The target is an ArnR1-like winged helix-turn-helix domain from a Caldisphaera protein. The site is mostly helical, with hydrophobic side chains such as phenylalanine and isoleucine alongside charged ones, plus the tail of the chain.

Target sequence: MVILVEQKKNRSRVKIYLDILETIEKEDKARLTRIMYNANIPYDRLLKYIDELKQKEIINEINDGDNRYYILTNKGKEFVKELKKIDSFLRGFGLSL

The binder is an 85-residue minibinder with three helices.

Starting sequence: MDEEFREALEEFIEAFSFLIELAADSGPSFAELLELLVEDMLEKVPRSKHKDSKELRRVLRALLAQLKAIIARLEEEEEEEEEEE

In silico complex, binder last:
């Protein structure tokens, strides 16, 4: 009955954002390597998405010496919350982000 | 039956309307992200054999029209602000 979203290729840009943002949400703050692993995104592409999300003020970067972490902004938390509702609705249609 | 879909659709519209409100307070790039999301959904819905796919397409087209209008307005506002500076 439950059909998992296809993960082979061609995730939409928004689905990629959601995967990144969910990783950050789960970990409260996340290092780039954790995001890369959990969201399954090559390093070079992840850097581009991170820059986009920072520019849109969806995430913030926290630097602690040599350690770099990412957290959700308030806008980012609302974005994730609403995207999850939208994804859930689409799954009820047999679709996905 | 259709009642459950109607309720789910209303929640979907509410979620998207909130995102549109966030976009209106941001630059056009956030609204363009939402536009890409709606365009992606519009491409996928015709492949669904769900009984309510026509209604969903109608809603998505309305959301897309709203987003295109918002993007045009935001871009005009940015251009006007730069000229006045």
């Amino acid at each position: 009955m439950v059909i998992l979203v296809e993960q082979k290729k061609n995730r939409s840009r928004v689905k990629i954002y959601l995967d990144i943002l969910e990783t950050i949400e789960k970990e409260d703050k996340a290092r780039l390597t954790r995001i890369m692993y959990n969201a399954n995104i090559p390093y070079d592409r992840l850097l581009k998405y991170i820059d986009e999300l920072k520019q849109k003020e969806i995430i913030n970067e926290i630097n602690d010496g040599d350690n770099r972490y990412y957290i959700l902004t308030n806008k980012g938390k609302e974005f994730v919350k609403e995207l999850k509702k939208i994804d859930s609705f689409l799954r009820g249609f047999g679709l996905s982000l | 039956m259709d009642e459950e879909f109607r309720e789910a659709l209303e929640e979907f519209i509410e979620a998207f309307s909130f995102l549109i409100e966030l976009a209106a307070d941001s630059g056009p790039s956030f609204a363009e992200l939402l536009e890409l999301l709606v365009e992606d959904m519009l491409e996928k819905v015709p492949r669904s054999k769900h009984k309510d796919s026509k209604e969903l397409r109608r809603v998505l087209r309305a959301l897309l029209a709203q987003l295109k209008a918002i993007i045009a307005r935001l871009e005009e506002e940015e251009e006007e602000e730069e000229e006045e500076e």

All structures here are models, and every effect on binding is computed rather than measured. Each variant makes its swaps in the best binder design so far and is compared with it.

## S29V and F30D

Q: On binder helix 2, S29 grazes target K56, while F30 rests against target I58 and F79. What do S29V and F30D do?

A: Predicted binding is weaker. Neither new residue holds a steady contact, and a charged aspartate is probably a poor substitute for a ring on this hydrophobic patch.

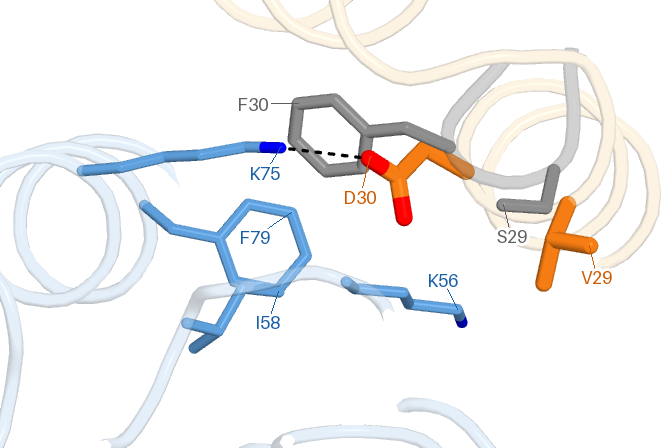
S29V and F30D near target K56, I58, K75 and F79, with old side chains gray, new ones orange and target residues blue. Only one of the repeated predictions is pictured each time, with dashes for its possible hydrogen bonds; the discussion ignores those that don't recur across predictions.

## A15V

Q: A15, on binder helix 1, lies against target E82 and K85. How does A15V fare?

A: The modelled interaction gets much stronger, and the swap is kept. Valine retains those neighbors and also reaches target I86, likely filling space that alanine leaves empty.

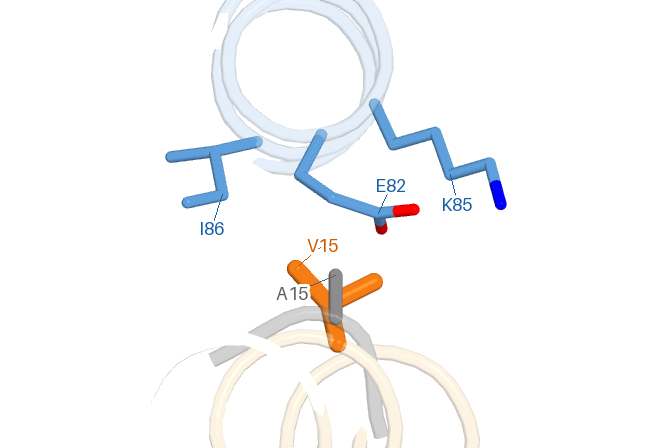
A15V beside target E82, K85 and I86.

## L33V and L37Q

Q: On helix 2, L33 touches target Y17, K56 and F79, and L37 touches target V14, L83 and I86. What follows from L33V with L37Q?

A: The variant is predicted to bind far more weakly. The model cannot place it reliably, so its contacts are unknown. Shortening one leucine and making the other polar may undermine the hydrophobic center of the interface.

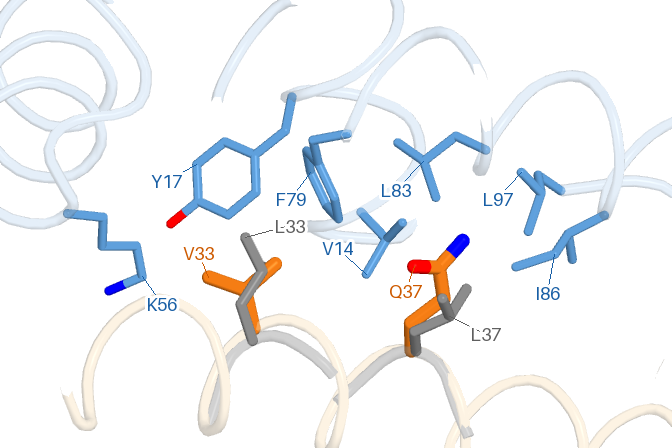
L33V and L37Q laid onto the earlier design's pose, near target V14, Y17, F79 and L83.

## V45I and S48V

Q: V45, on helix 2, brushes target L95. Loop residue S48 touches target F93 and L95 and hydrogen-bonds to the F93 backbone. What about V45I plus S48V?

A: The modelled interaction gets weaker. Isoleucine adds no contact, and V48 keeps only L95. Losing the serine's hydrogen bond may contribute, though the swaps are not tested separately.

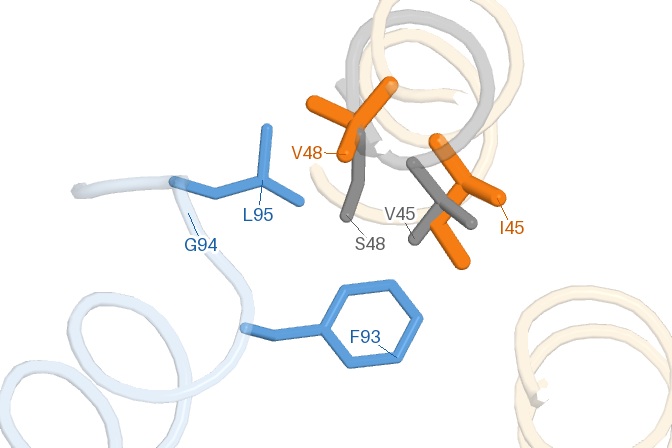
V45I and S48V near target F93, G94 and L95.

## F5W and F30I

Q: F5, on helix 1, meets target F93, and F30 now touches target I58, K75 and F79. How do F5W and F30I play out?

A: Predicted binding is much weaker. Tryptophan adds target F89, but I30 trades all its old partners for target K56. That patch may need the ring's reach, although tryptophan could share the blame.

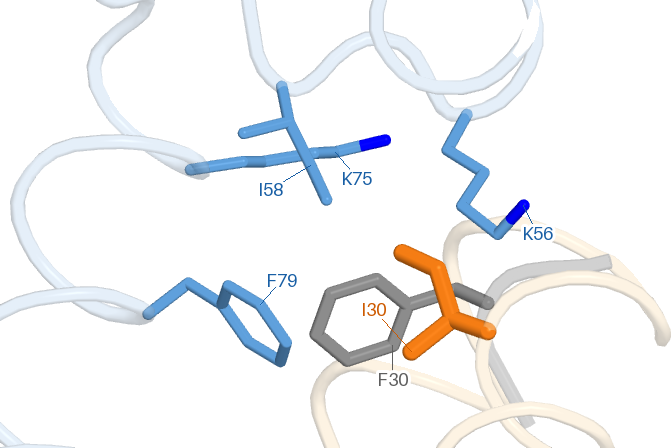
F30I with target K56, I58, K75 and F79.

## H50N

Q: H50, in the loop after binder helix 2, leans on target F93. What does H50N do?

A: This design is predicted to bind much more weakly. Asparagine finds no steady partner, and binder S48 and S29 lose their hydrogen bonds to the target. In this setting, histidine may help seat the loop.

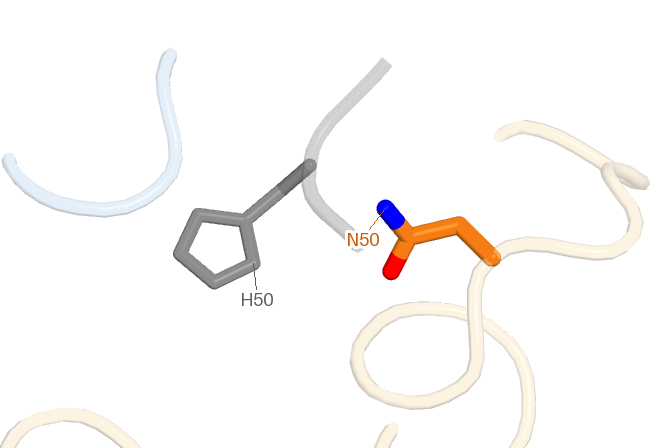
H50N, with the old binder laid onto the new pose and no target residue close enough to draw.

## L36E and D52N

Q: L36, on helix 2, contacts target R13 and V14, while loop residue D52 skims target F93. What comes of L36E and D52N?

A: Predicted binding is stronger, and both carry forward. E36 forms a salt bridge with R13, and N52 settles against F93, perhaps more comfortably for being uncharged. Either could explain the gain.

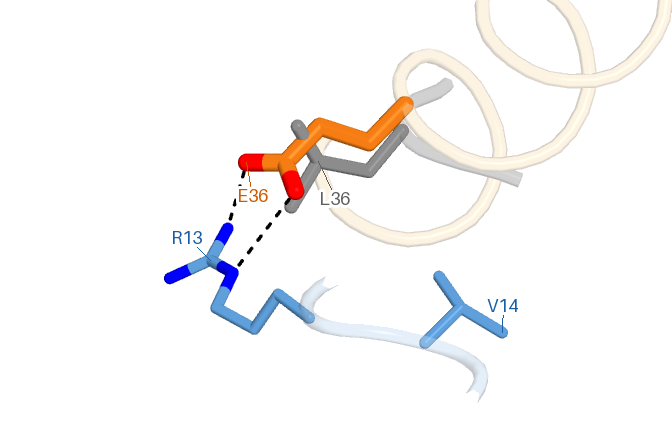
L36E next to target R13 and V14.

## F12L and L37V

Q: F12, on helix 1, touches target I86 and F89, and L37 now touches target V14. What happens with F12L and L37V?

A: The modelled interaction gets stronger, making this the best design so far. L12 keeps only F89, V37 touches V14 and target L83, and binder L34 reaches target F79. Smaller hydrophobic side chains may let the helices sit more snugly.

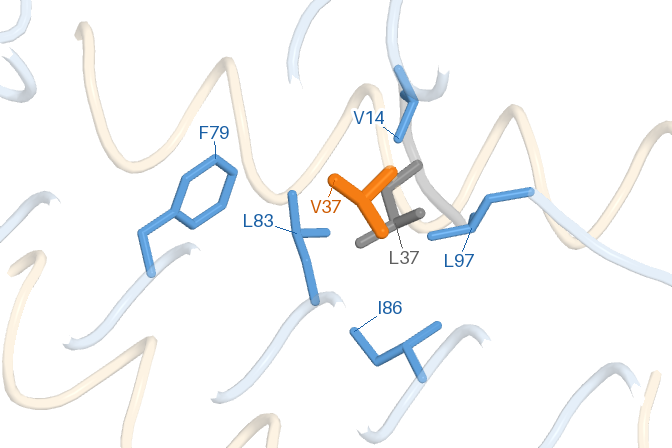
L37V among target V14, F79, L83 and I86.

## V15A and L74A

Q: V15 sits against target E82, K85 and I86, while L74, on helix 3, has no lasting target contact. What do V15A and L74A bring?

A: Predicted binding is weaker. A15 holds only E82, and A74 stays clear of the target. This fits the earlier benefit of valine, though L74A might affect the binder's own fold.

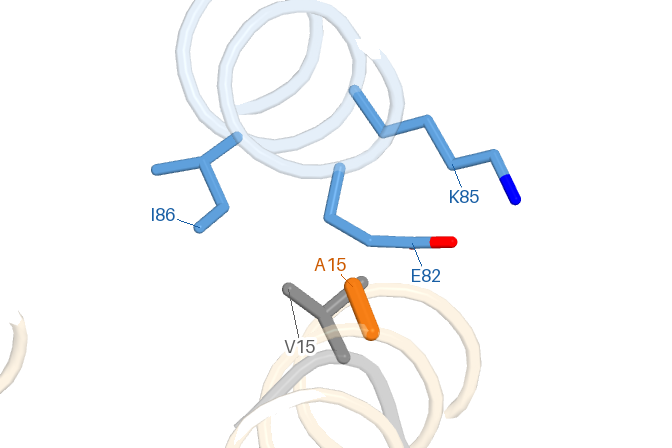
V15A beside target E82, K85 and I86.

## H50N in a new background

Q: H50 still leans on target F93, but neighboring position 52 is now asparagine. How does H50N fare here?

A: Predicted binding is about the same, and the swap is not kept. N50 again lacks a steady contact, and binder S48 again loses its hydrogen bond. Intervening swaps, perhaps D52N, may make histidine less necessary.

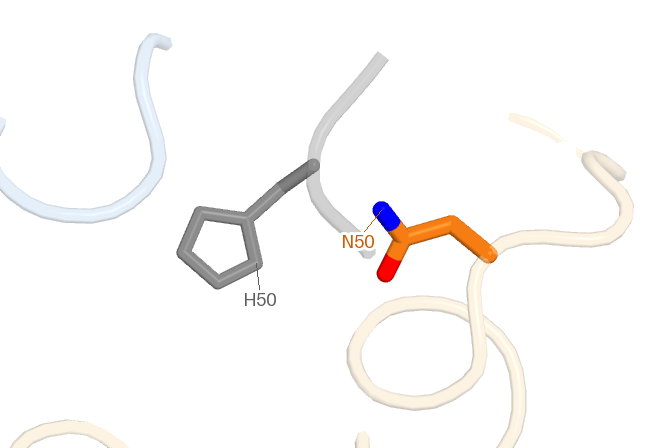
H50N, with the old binder laid onto the new pose and no target residue within drawing range.

## P28V and E36L

Q: On helix 2, P28 has no steady target partner, and E36 forms its salt bridge with target R13. What about P28V with E36L?

A: The modelled interaction hardly changes, so neither is adopted. V28 gains no partner, while L36 touches target R13 and V14. Hydrophobic contact may stand in for the salt bridge.

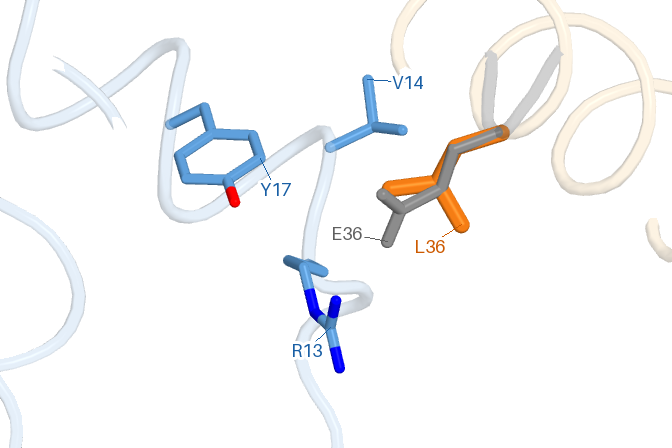
E36L near target R13, V14 and Y17.

## F18K

Q: F18, on helix 1, lies along target E78 and E82. What does F18K do?

A: The variant is predicted to bind about as tightly, and F18 stays. Lysine loses those contacts and sits near the like charge of target K85. The contacts don't explain why this costs so little.

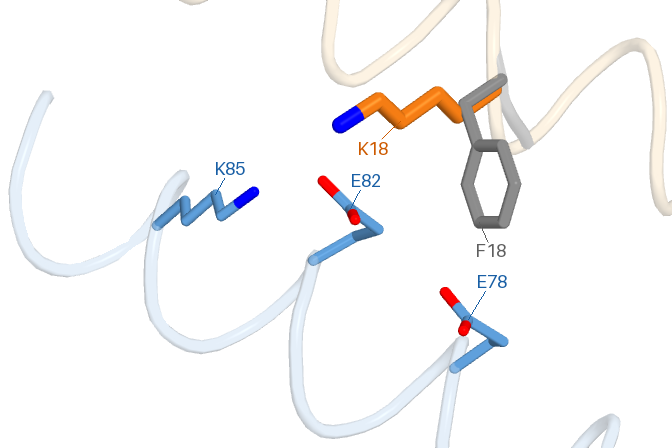
F18K with target E78, E82 and K85.

## F16I and L22R

Q: On helix 1, F16 contacts target I86 and L22 contacts target K75. How do F16I and L22R fare?

A: The modelled interaction gets weaker. R22 makes a salt bridge with target E78, but I16 only grazes I86, and binder S26 loses its hydrogen bond to K75. Those losses may outweigh the new charge pair.

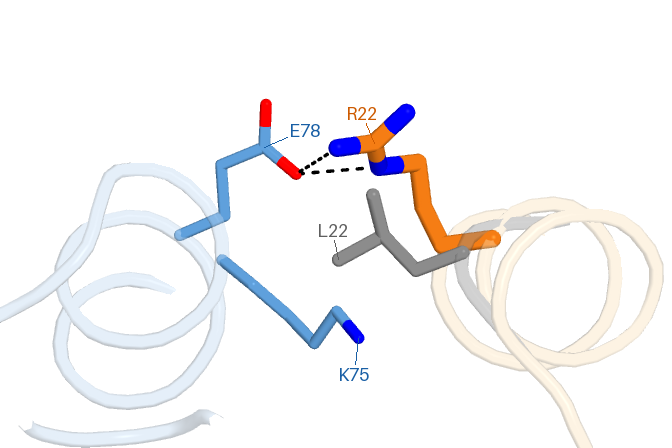
L22R near target K75 and E78.

## N52Y

Q: Loop residue N52 rests on target F93. What is the effect of N52Y?

A: Predicted binding holds level, and N52 remains. Tyrosine only brushes F93, so the added ring seems to find little to stack against.

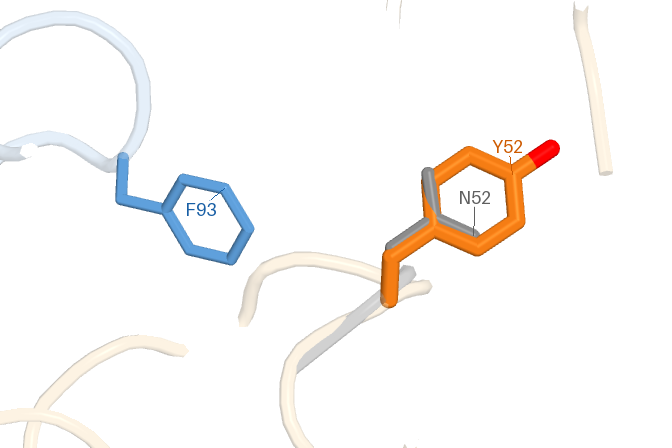
N52Y beside target F93.

## L12F and H50N

Q: Binder L12 touches target F89, and H50 touches target F93. What happens when L12F accompanies H50N?

A: This pair is predicted to bind much more weakly. F12 regains target I86, but N50 has no steady contact, and binder D40 loses target S12 and V14. Since H50N alone changes little in this background, the bulkier F12, or the combination, is the likely cause.

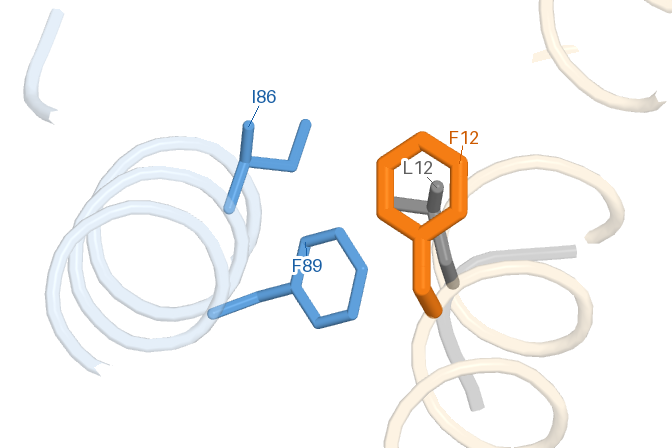
L12F with target I86 and F89.

## S48K

Q: Loop residue S48 hydrogen-bonds to the backbone of target F93 and touches target L95. What does S48K do?

A: Predicted binding is essentially unchanged, and the swap is set aside. Lysine makes no lasting contact, so the serine's bond looks dispensable here. The earlier loss with V45I and S48V may owe more to the new side chains.

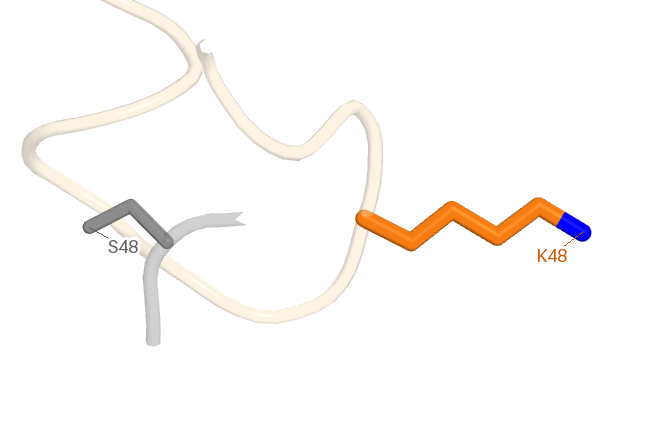
S48K, with the old binder laid onto the new pose and no target residue near enough to show.

## F16L and L56A

Q: F16 meets target I86, and L56, on binder helix 3, meets target F89 and F93. What follows from F16L and L56A?

A: The modelled interaction gets much weaker. L16 scarcely reaches I86, and A56 keeps only F93. Shrinking both probably loosens the hydrophobic packing along this target helix.

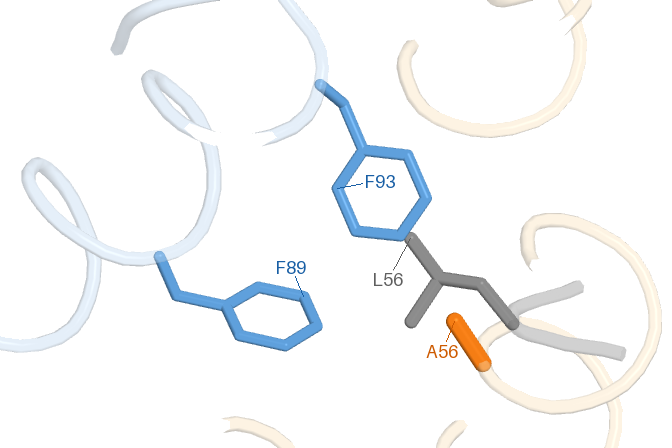
L56A near target F89 and F93.

## L9D and D40E

Q: L9, on helix 1, brushes target F89. D40, on helix 2, hydrogen-bonds to target S12 and touches target V14. How do L9D and D40E fare?

A: Predicted binding is weaker. E40 keeps both partners and D9 still brushes F89, so the contacts offer little explanation. A charge beside that ring may be unfavorable.

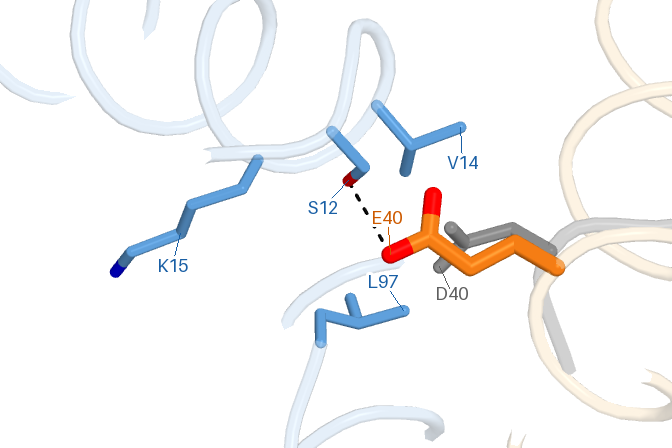
D40E near target S12, V14, K15 and L97.

## The resulting design

The best design overall carries F12L, A15V, L36E, L37V and D52N. It is predicted to bind much more tightly than the start, with a confidently modelled interface.

Final sequence: MDEEFREALEELIEVFSFLIELAADSGPSFAELLEEVVEDMLEKVPRSKHKNSKELRRVLRALLAQLKAIIARLEEEEEEEEEEE

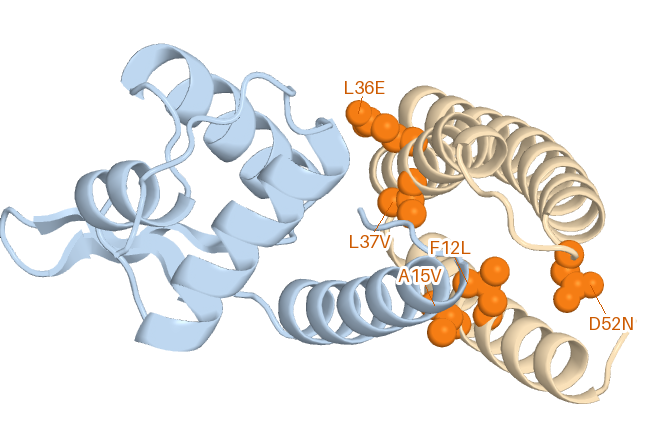
The whole final complex, with the target pale blue, the binder pale orange and side chains that differ from the start as orange spheres.

## What this target wants

The predictions favor well-fitted hydrophobic side chains along the target helix bearing F79, L83, I86, F89 and F93. The clearest case is valine at binder position 15. Paired swaps also support phenylalanine at binder positions 16 and 30, leucine at 33 and 56, and the combination of L12 and V37.

The edges look more forgiving. Binder position 36 accepts glutamate or leucine beside target R13, position 52 accepts asparagine or tyrosine, and 18 and 48 each tolerate lysine. Binder H50 is worth keeping, since the predicted cost of replacing it ranges from negligible to large with context.

The predictions argue against charged or polar side chains at binder positions 9, 30 and 37, shrinking 16, 33 or 56, and restoring the ring at 12, though each of these warnings comes from paired swaps.